Reading mutations in a minibinder for a bacterial DUF3168 domain-containing protein

Target sequence: MSAYQTLKTVLENILPEGWGFKGYEPIDETPDAVTLTMKVRSVTRLPAAPLGGYQVTWVLTITTDLPSRESADPTLFDDLIDFLSVLDTDPSLSWLGWSNAEKVAAGEEFERLAYDITLITTTTKEEA

Starting binder, 63 residues: SEEEEELIEKALEYLEEALREGALFFQQNGRIIYVAASEDYIFRFVLDKDDELIEVIIAKKRR

Predicted starting complex, target first:
Amino acid sequence: MSAYQTLKTVLENILPEGWGFKGYEPIDETPDAVTLTMKVRSVTRLPAAPLGGYQVTWVLTITTDLPSRESADPTLFDDLIDFLSVLDTDPSLSWLGWSNAEKVAAGEEFERLAYDITLITTTTKEEA
Amino acid sequence: SEEEEELIEKALEYLEEALREGALFFQQNGRIIYVAASEDYIFRFVLDKDDELIEVIIAKKRR
Repeated sequence: MSAYQTLKTVLENILPEGWGFKGYEPIDETPDAVTLTMKVRSVTRLPAAPLGGYQVTWVLTITTDLPSRESADPTLFDDLIDFLSVLDTDPSLSWLGWSNAEKVAAGEEFERLAYDITLITTTTKEEA
Repeated sequence: SEEEEELIEKALEYLEEALREGALFFQQNGRIIYVAASEDYIFRFVLDKDDELIEVIIAKKRR
């Protein structure tokens, strides 16, 4: 299983109950629940790493199905904090960190509230 | 138990496959941790500085 599929599997395993998940950057779709998506933002070579390898920067996006900002703003903030708390406290995730969660707009006309969470992981590949 | 030993042996096979295909890893407390997954399990492999396996943590997926 590749590093991409492994991270996807880890995130699916910890997903809060009732949330949707997409292991890809979605084309303009309206969610029917709070939805977590993952995508690669960038890959950087690690020339000084003992094993060699790549640093991969991911973006996790949490978006809401709520139609109005009055209800969406507080609810999605609470959902974000709950999710970040899982990342910080789940013993199986001691190796996985996050940095920076930013409020963004999602949708074709930027009409939905979302948060982008930056993850940074390291990957290596060896021959058999 | 014998069941635990069989699962550890299978986990080592998954580590070898992950290393060939691209493994997630990170360093923590002077050790290297590799993360791999199968259809049913998520594995963490803790290695020391001499690449000796110290610990295998096997978690069954909730789904």

The binder's first strand pairs with the target backbone at T122 and T124. Beside this pairing, binder side chains rest on the target's L51, on W95, and on a helix running through A3, T6, T9 and N13. All structures and binding changes here are computed, not measured. Each mutant is compared with the parent sequence, meaning the best design so far.

Problem: In the binder's second strand, V35 rests on target W95, A36 grazes T6, and A37 touches M1 and T9. Is V35F/A36V/A37L favourable for binding?

Solution: No, it is predicted to be strongly unfavourable. No reliable bound arrangement emerges. Three enlarged side chains in a row may crowd the interface.

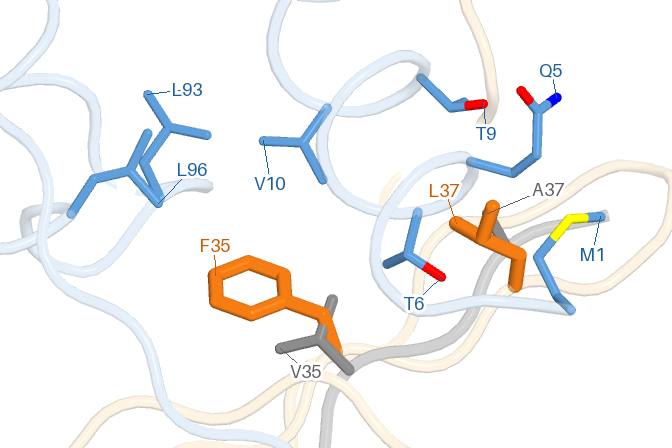
A37L and V35F near target M1, T6 and T9, with old side chains gray, new ones orange and target residues blue. Throughout, dashed lines are the polar contacts of just the one model drawn; only those that persist from model to model count as bonds in the text.

Problem: Binder L19, in the first helix, shares a backbone hydrogen bond with target E126, and R63 brushes E12 and N13. Would L19I/R63A be a step backward?

Solution: Yes, predicted binding worsens. The backbone of I19 bonds to target T124 instead, A63 makes no lasting contact, and binder R44 gains a bond to S92. Isoleucine, branched close to the backbone, may suit the helix less well.

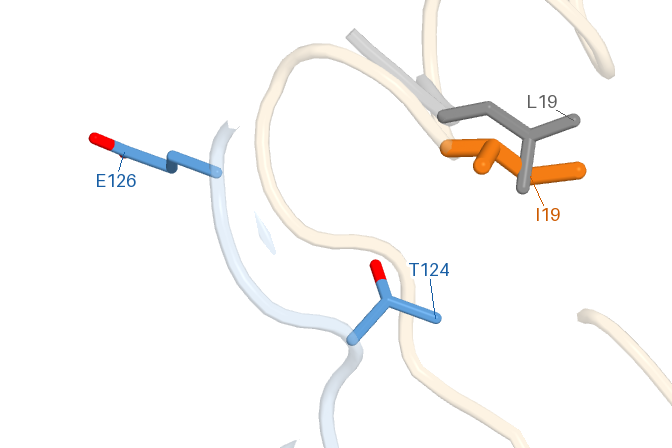
L19I beside target T124 and E126.

Problem: Binder Y34 lies on target L51, R44 bonds to P91 and touches S92 and W95, and R62 holds N13 and I14. With Y34F/R44Q/R62K, should we expect improvement?

Solution: No, expect a decline. F34 keeps target L51, Q44 bonds to the S92 backbone, and K62 gives up I14 but forms a salt bridge with D90. These contacts do not explain the decline.

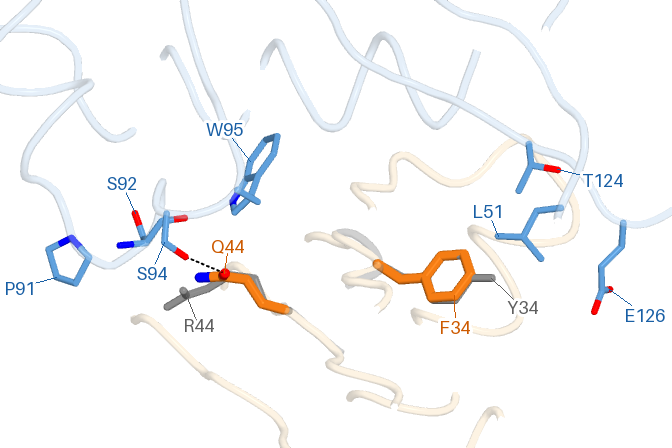
R44Q and Y34F with target L51, P91, S92 and W95.

Problem: The backbone of binder A23 bonds to target T123 and T124, while I42, in the third strand, sits on T9, V10 and N13. Is A23M/I42L a favourable change?

Solution: No, the prediction is far poorer, and the binder's placement becomes uncertain. Methionine may obstruct the strand pairing, or leucine's different branching may fit the target helix badly.

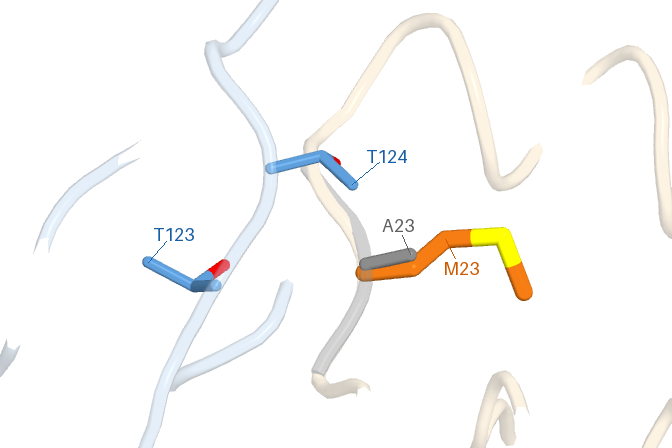
A23M beside target T123 and T124.

Problem: Binder F26 leans on target W95, A36 skims T6, and I42 covers T9, V10 and N13. Would F26Y/A36Y/I42N set the binder back?

Solution: Yes, predicted binding worsens sharply, leaving no dependable complex. Polar groups at 26 and 42 may be costly to bury, and tyrosine adds considerable bulk at 36.

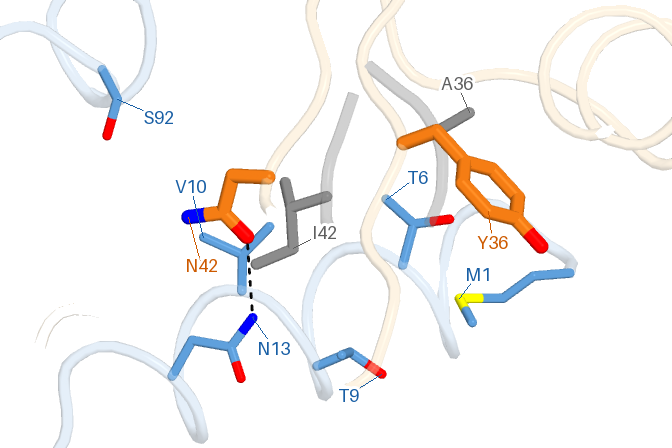
I42N and A36Y near target T6, T9, V10 and N13.

Problem: Binder F25, on the pairing strand, lies over target L51 and T122 through T124, while E2 and I33 make no lasting contact. Should we expect E2K/F25Y/I33L to help?

Solution: Yes, improvement is expected, and this becomes the parent sequence. Y25 keeps the ring's contacts and adds a hydrogen bond to the backbone of target G52. L33 reaches W95 as binder R44 leaves it, and K2 stays out of contact. The added bond and the nonpolar cover on W95 may both contribute.

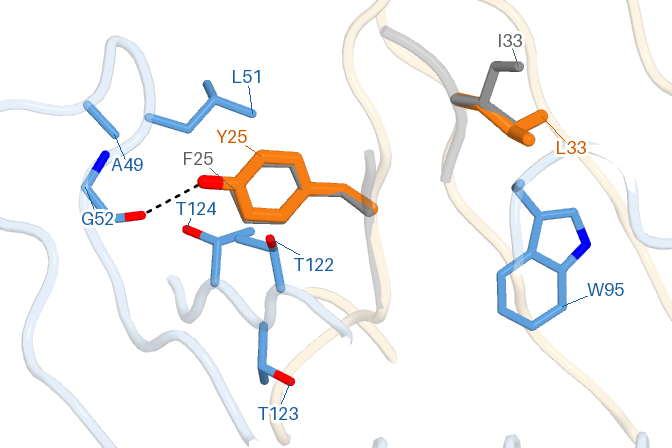
F25Y and I33L with target L51, G52, W95 and T122 through T124.

Problem: Binder R44 bonds to the backbone of target P91 and touches S92, while A59, in the fourth strand, has no regular partner. Is R44N/A59F favourable?

Solution: Yes, it is predicted to be favourable, and both mutations join the parent sequence. N44 only skims the target loop, while F59 settles on P91 and S92. Aromatic rings pack well against proline, and shortening residue 44 plausibly makes room.

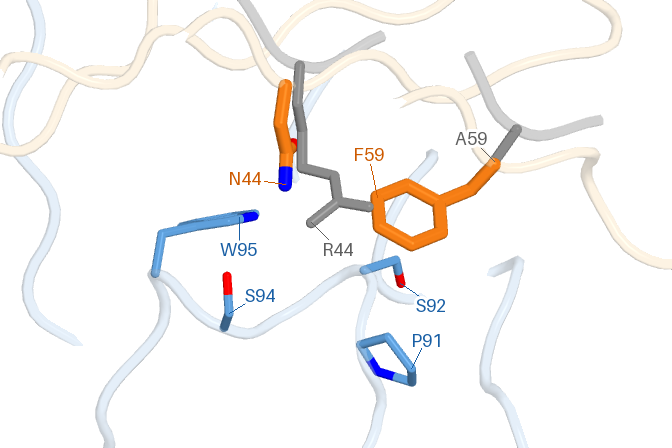
R44N and A59F by target P91, S92, S94 and W95.

Problem: Binder F26 touches target W95 and T121, Y34 now just brushes L51 and T124, and K61 lies along T9 and N13. Would F26A/Y34M/K61I be a step backward?

Solution: Yes, a large one in the prediction, which cannot place the binder with confidence. Removing the ring at 26 may leave a gap beside target W95, though the other mutations could also matter.

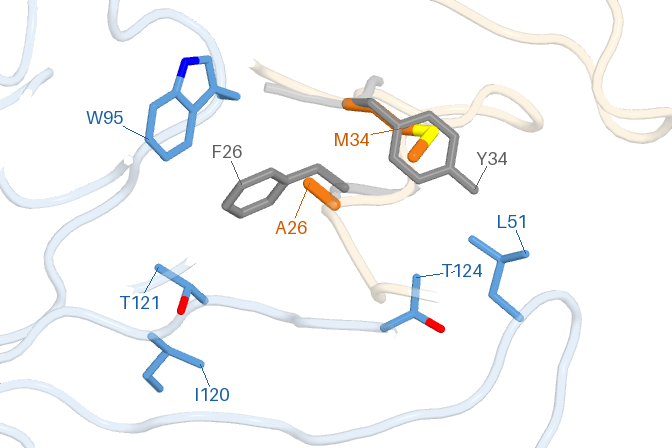
F26A and Y34M, overlaid on the parent's pose, near target L51, W95 and T121.

Problem: In the binder's second strand, I32 rests on target L51 and L33 on W95. If we introduce I32R/L33N, should the binder improve?

Solution: No, expect a steep decline. R32 merely grazes target P50, N33 loses its hold, and binder F26 leaves T121. Charged and polar side chains probably make poor partners for these greasy patches.

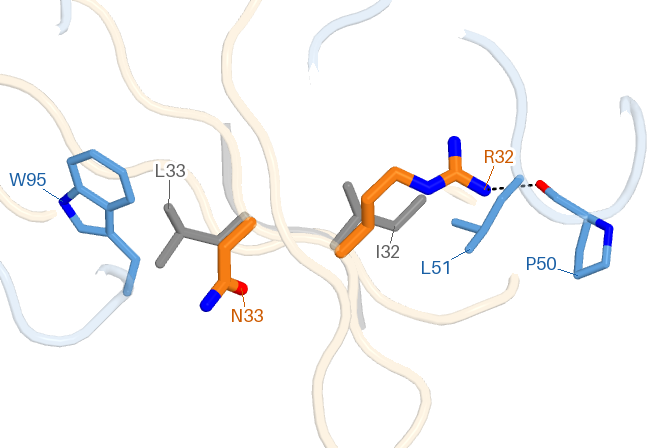
I32R and L33N with target P50, L51 and W95.

Problem: Binder Q27, in the first strand, touches target P50, and A36 brushes T6. Is Q27F/A36F a favourable change?

Solution: No, it is predicted to be unfavourable. F27 still meets target P50 and F36 reaches M1, but binder E17 loses its hydrogen bond to M1. The ring at 36 may disturb the target's N-terminal end.

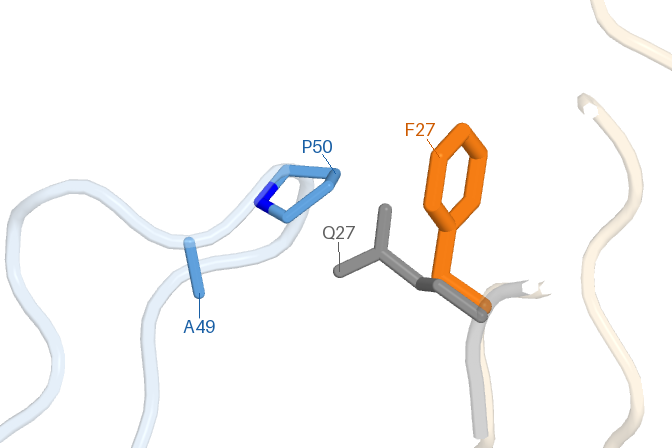
Q27F beside target A49 and P50.

Problem: Binder L24 nestles among target A3, T6, L7 and W95, V35 touches T6 and W95, and F59 covers P91 and S92. Would L24F/V35I/F59L cost the binder ground?

Solution: Yes, predicted binding is far worse, with no trustworthy docking. All three residues stay hydrophobic, so shape is the likely trouble: extra bulk near target W95, or the missing ring over P91.

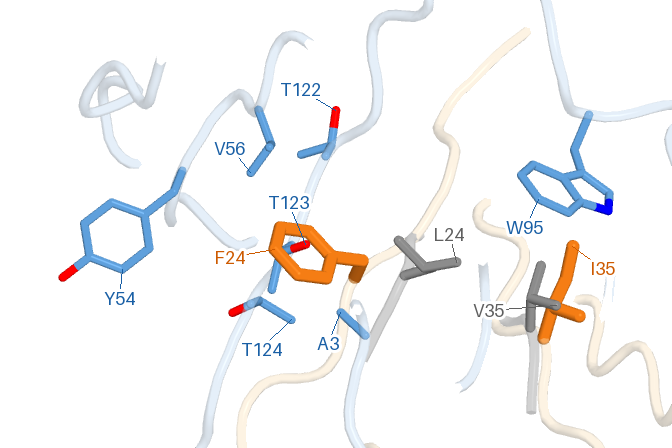
L24F and V35I, overlaid on the parent's pose, near target A3, W95 and T122.

Problem: Binder L19 now packs against target E126 as well as bonding to its backbone, and A36 skims T6. Should we expect a gain from L19Q/A36Y?

Solution: No, expect a decline. Q19 keeps the backbone bond but not the packing, Y36 only brushes target M1, and binder E21 loses contacts with M1 and S2. Again, a ring at 36 may unsettle this end of the target.

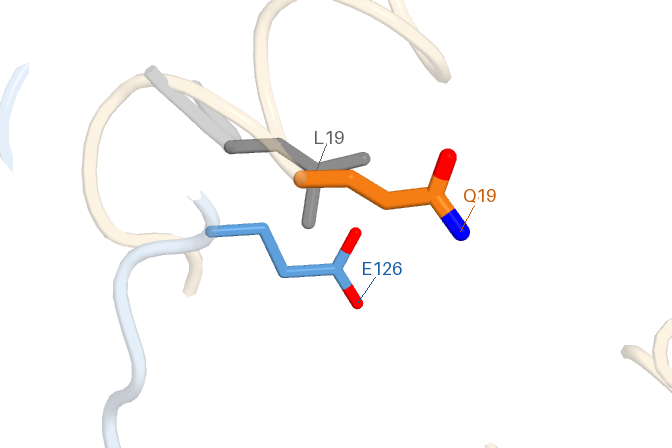
L19Q beside target E126.

Problem: Binder R20, in the first helix, grazes target K125 and E126, while R62, in the tail, bonds to N13 and L15 and touches I14. Is R20K/R62K favourable?

Solution: Yes, the prediction favours it, making this the parent sequence. K20 remains peripheral. K62 keeps a backbone bond to target N13 and trades its other contacts for a salt bridge with D90. That charge pairing may help, although it also appeared in the unfavourable Y34F/R44Q/R62K mutant.

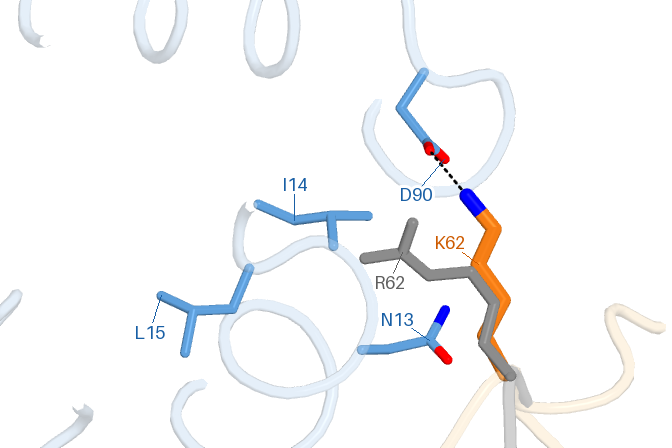
R62K with target N13, I14, L15 and D90.

Problem: Binder L19 sits against target E126, and F26 against W95 and T121. Would L19R/F26A be a step backward?

Solution: Yes, predicted binding falls a long way, and no convincing complex forms. Both mutants carrying F26A behave this way, suggesting that the ring helps anchor the binder.

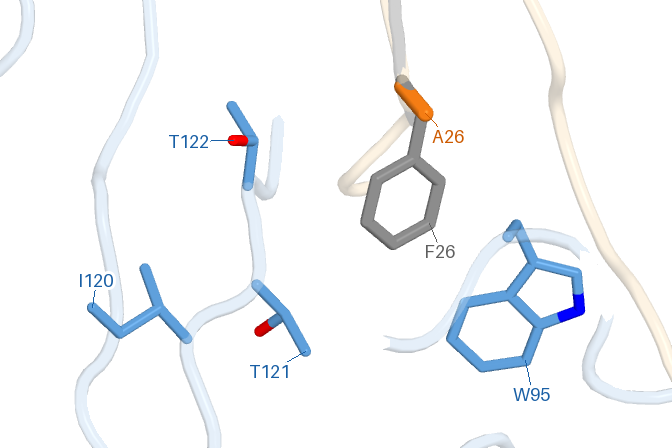
F26A, overlaid on the parent's pose, near target W95 and T121.

Problem: Binder L19 meets target E126, and K61, in the tail, lies on T9 and N13. With L19R/K61I, should we expect improvement?

Solution: No, expect a decline. R19 keeps both contacts with target E126, but I61 loses T9, and binder K62 loses its bridge to D90. The branched residue may shift the tail. Since the complex survives L19R here, F26A looks the likelier cause of the previous collapse.

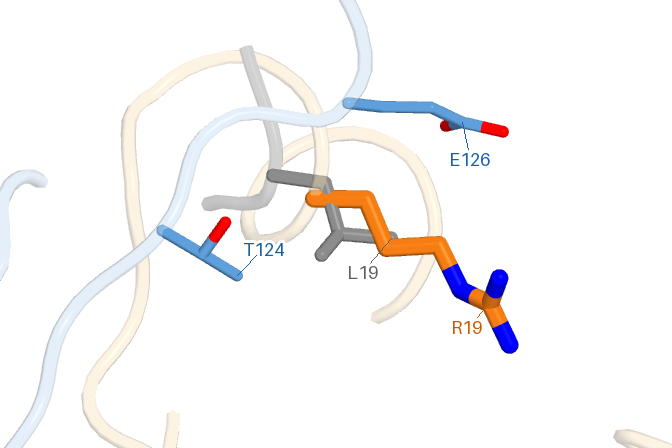
L19R beside target T124 and E126.

Problem: Binder K20 lightly touches target K125 and E126, and V46, in the third strand, has no lasting target contact. Is K20R/V46T favourable?

Solution: No, it is predicted to be unfavourable. R20 stays peripheral and T46 stays out of contact, while binder E21 stops packing against target S2. The contacts explain little, though threonine might weaken the binder's own core.

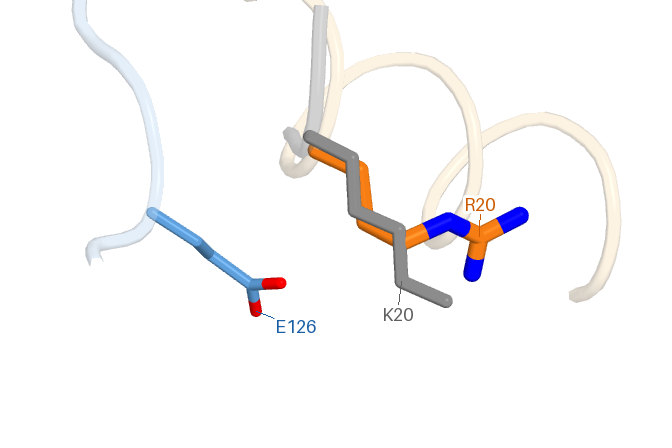
K20R beside target E126.

The best design carries E2K/R20K/F25Y/I33L/R44N/A59F/R62K. Its interface is modelled with confidence, and its predicted binding is far better than the starting binder's.

Final sequence: SKEEEELIEKALEYLEEALKEGALYFQQNGRILYVAASEDYIFNFVLDKDDELIEVIIFKKKR

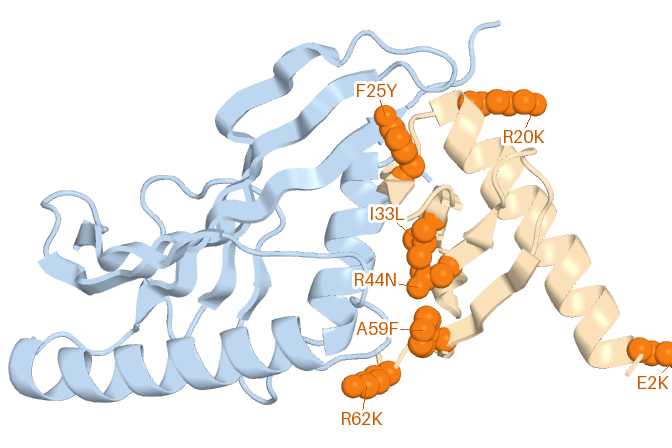
The final complex, with the target pale blue, the binder pale orange and side chains that differ from the start as orange spheres.

What does this target want? The predictions favour a binder strand paired with target T122 and T124, with alanine at binder position 23 and tyrosine at 25. They favour closely fitted nonpolar side chains: binder L24, F26, L33 and V35 around target W95, I32 on L51, and A37 and I42 along the target helix. At the edges, they favour an aromatic ring at binder 59 over target P91, a short neighbour at 44, and lysines at 61 and 62, the latter reaching target D90.

They disfavour removing the ring at binder 26, placing polar residues at 32, 33 or 42, and adding bulk at 23, 24 or 35 through 37. Because every mutant combines several mutations, these preferences for single positions remain inferences.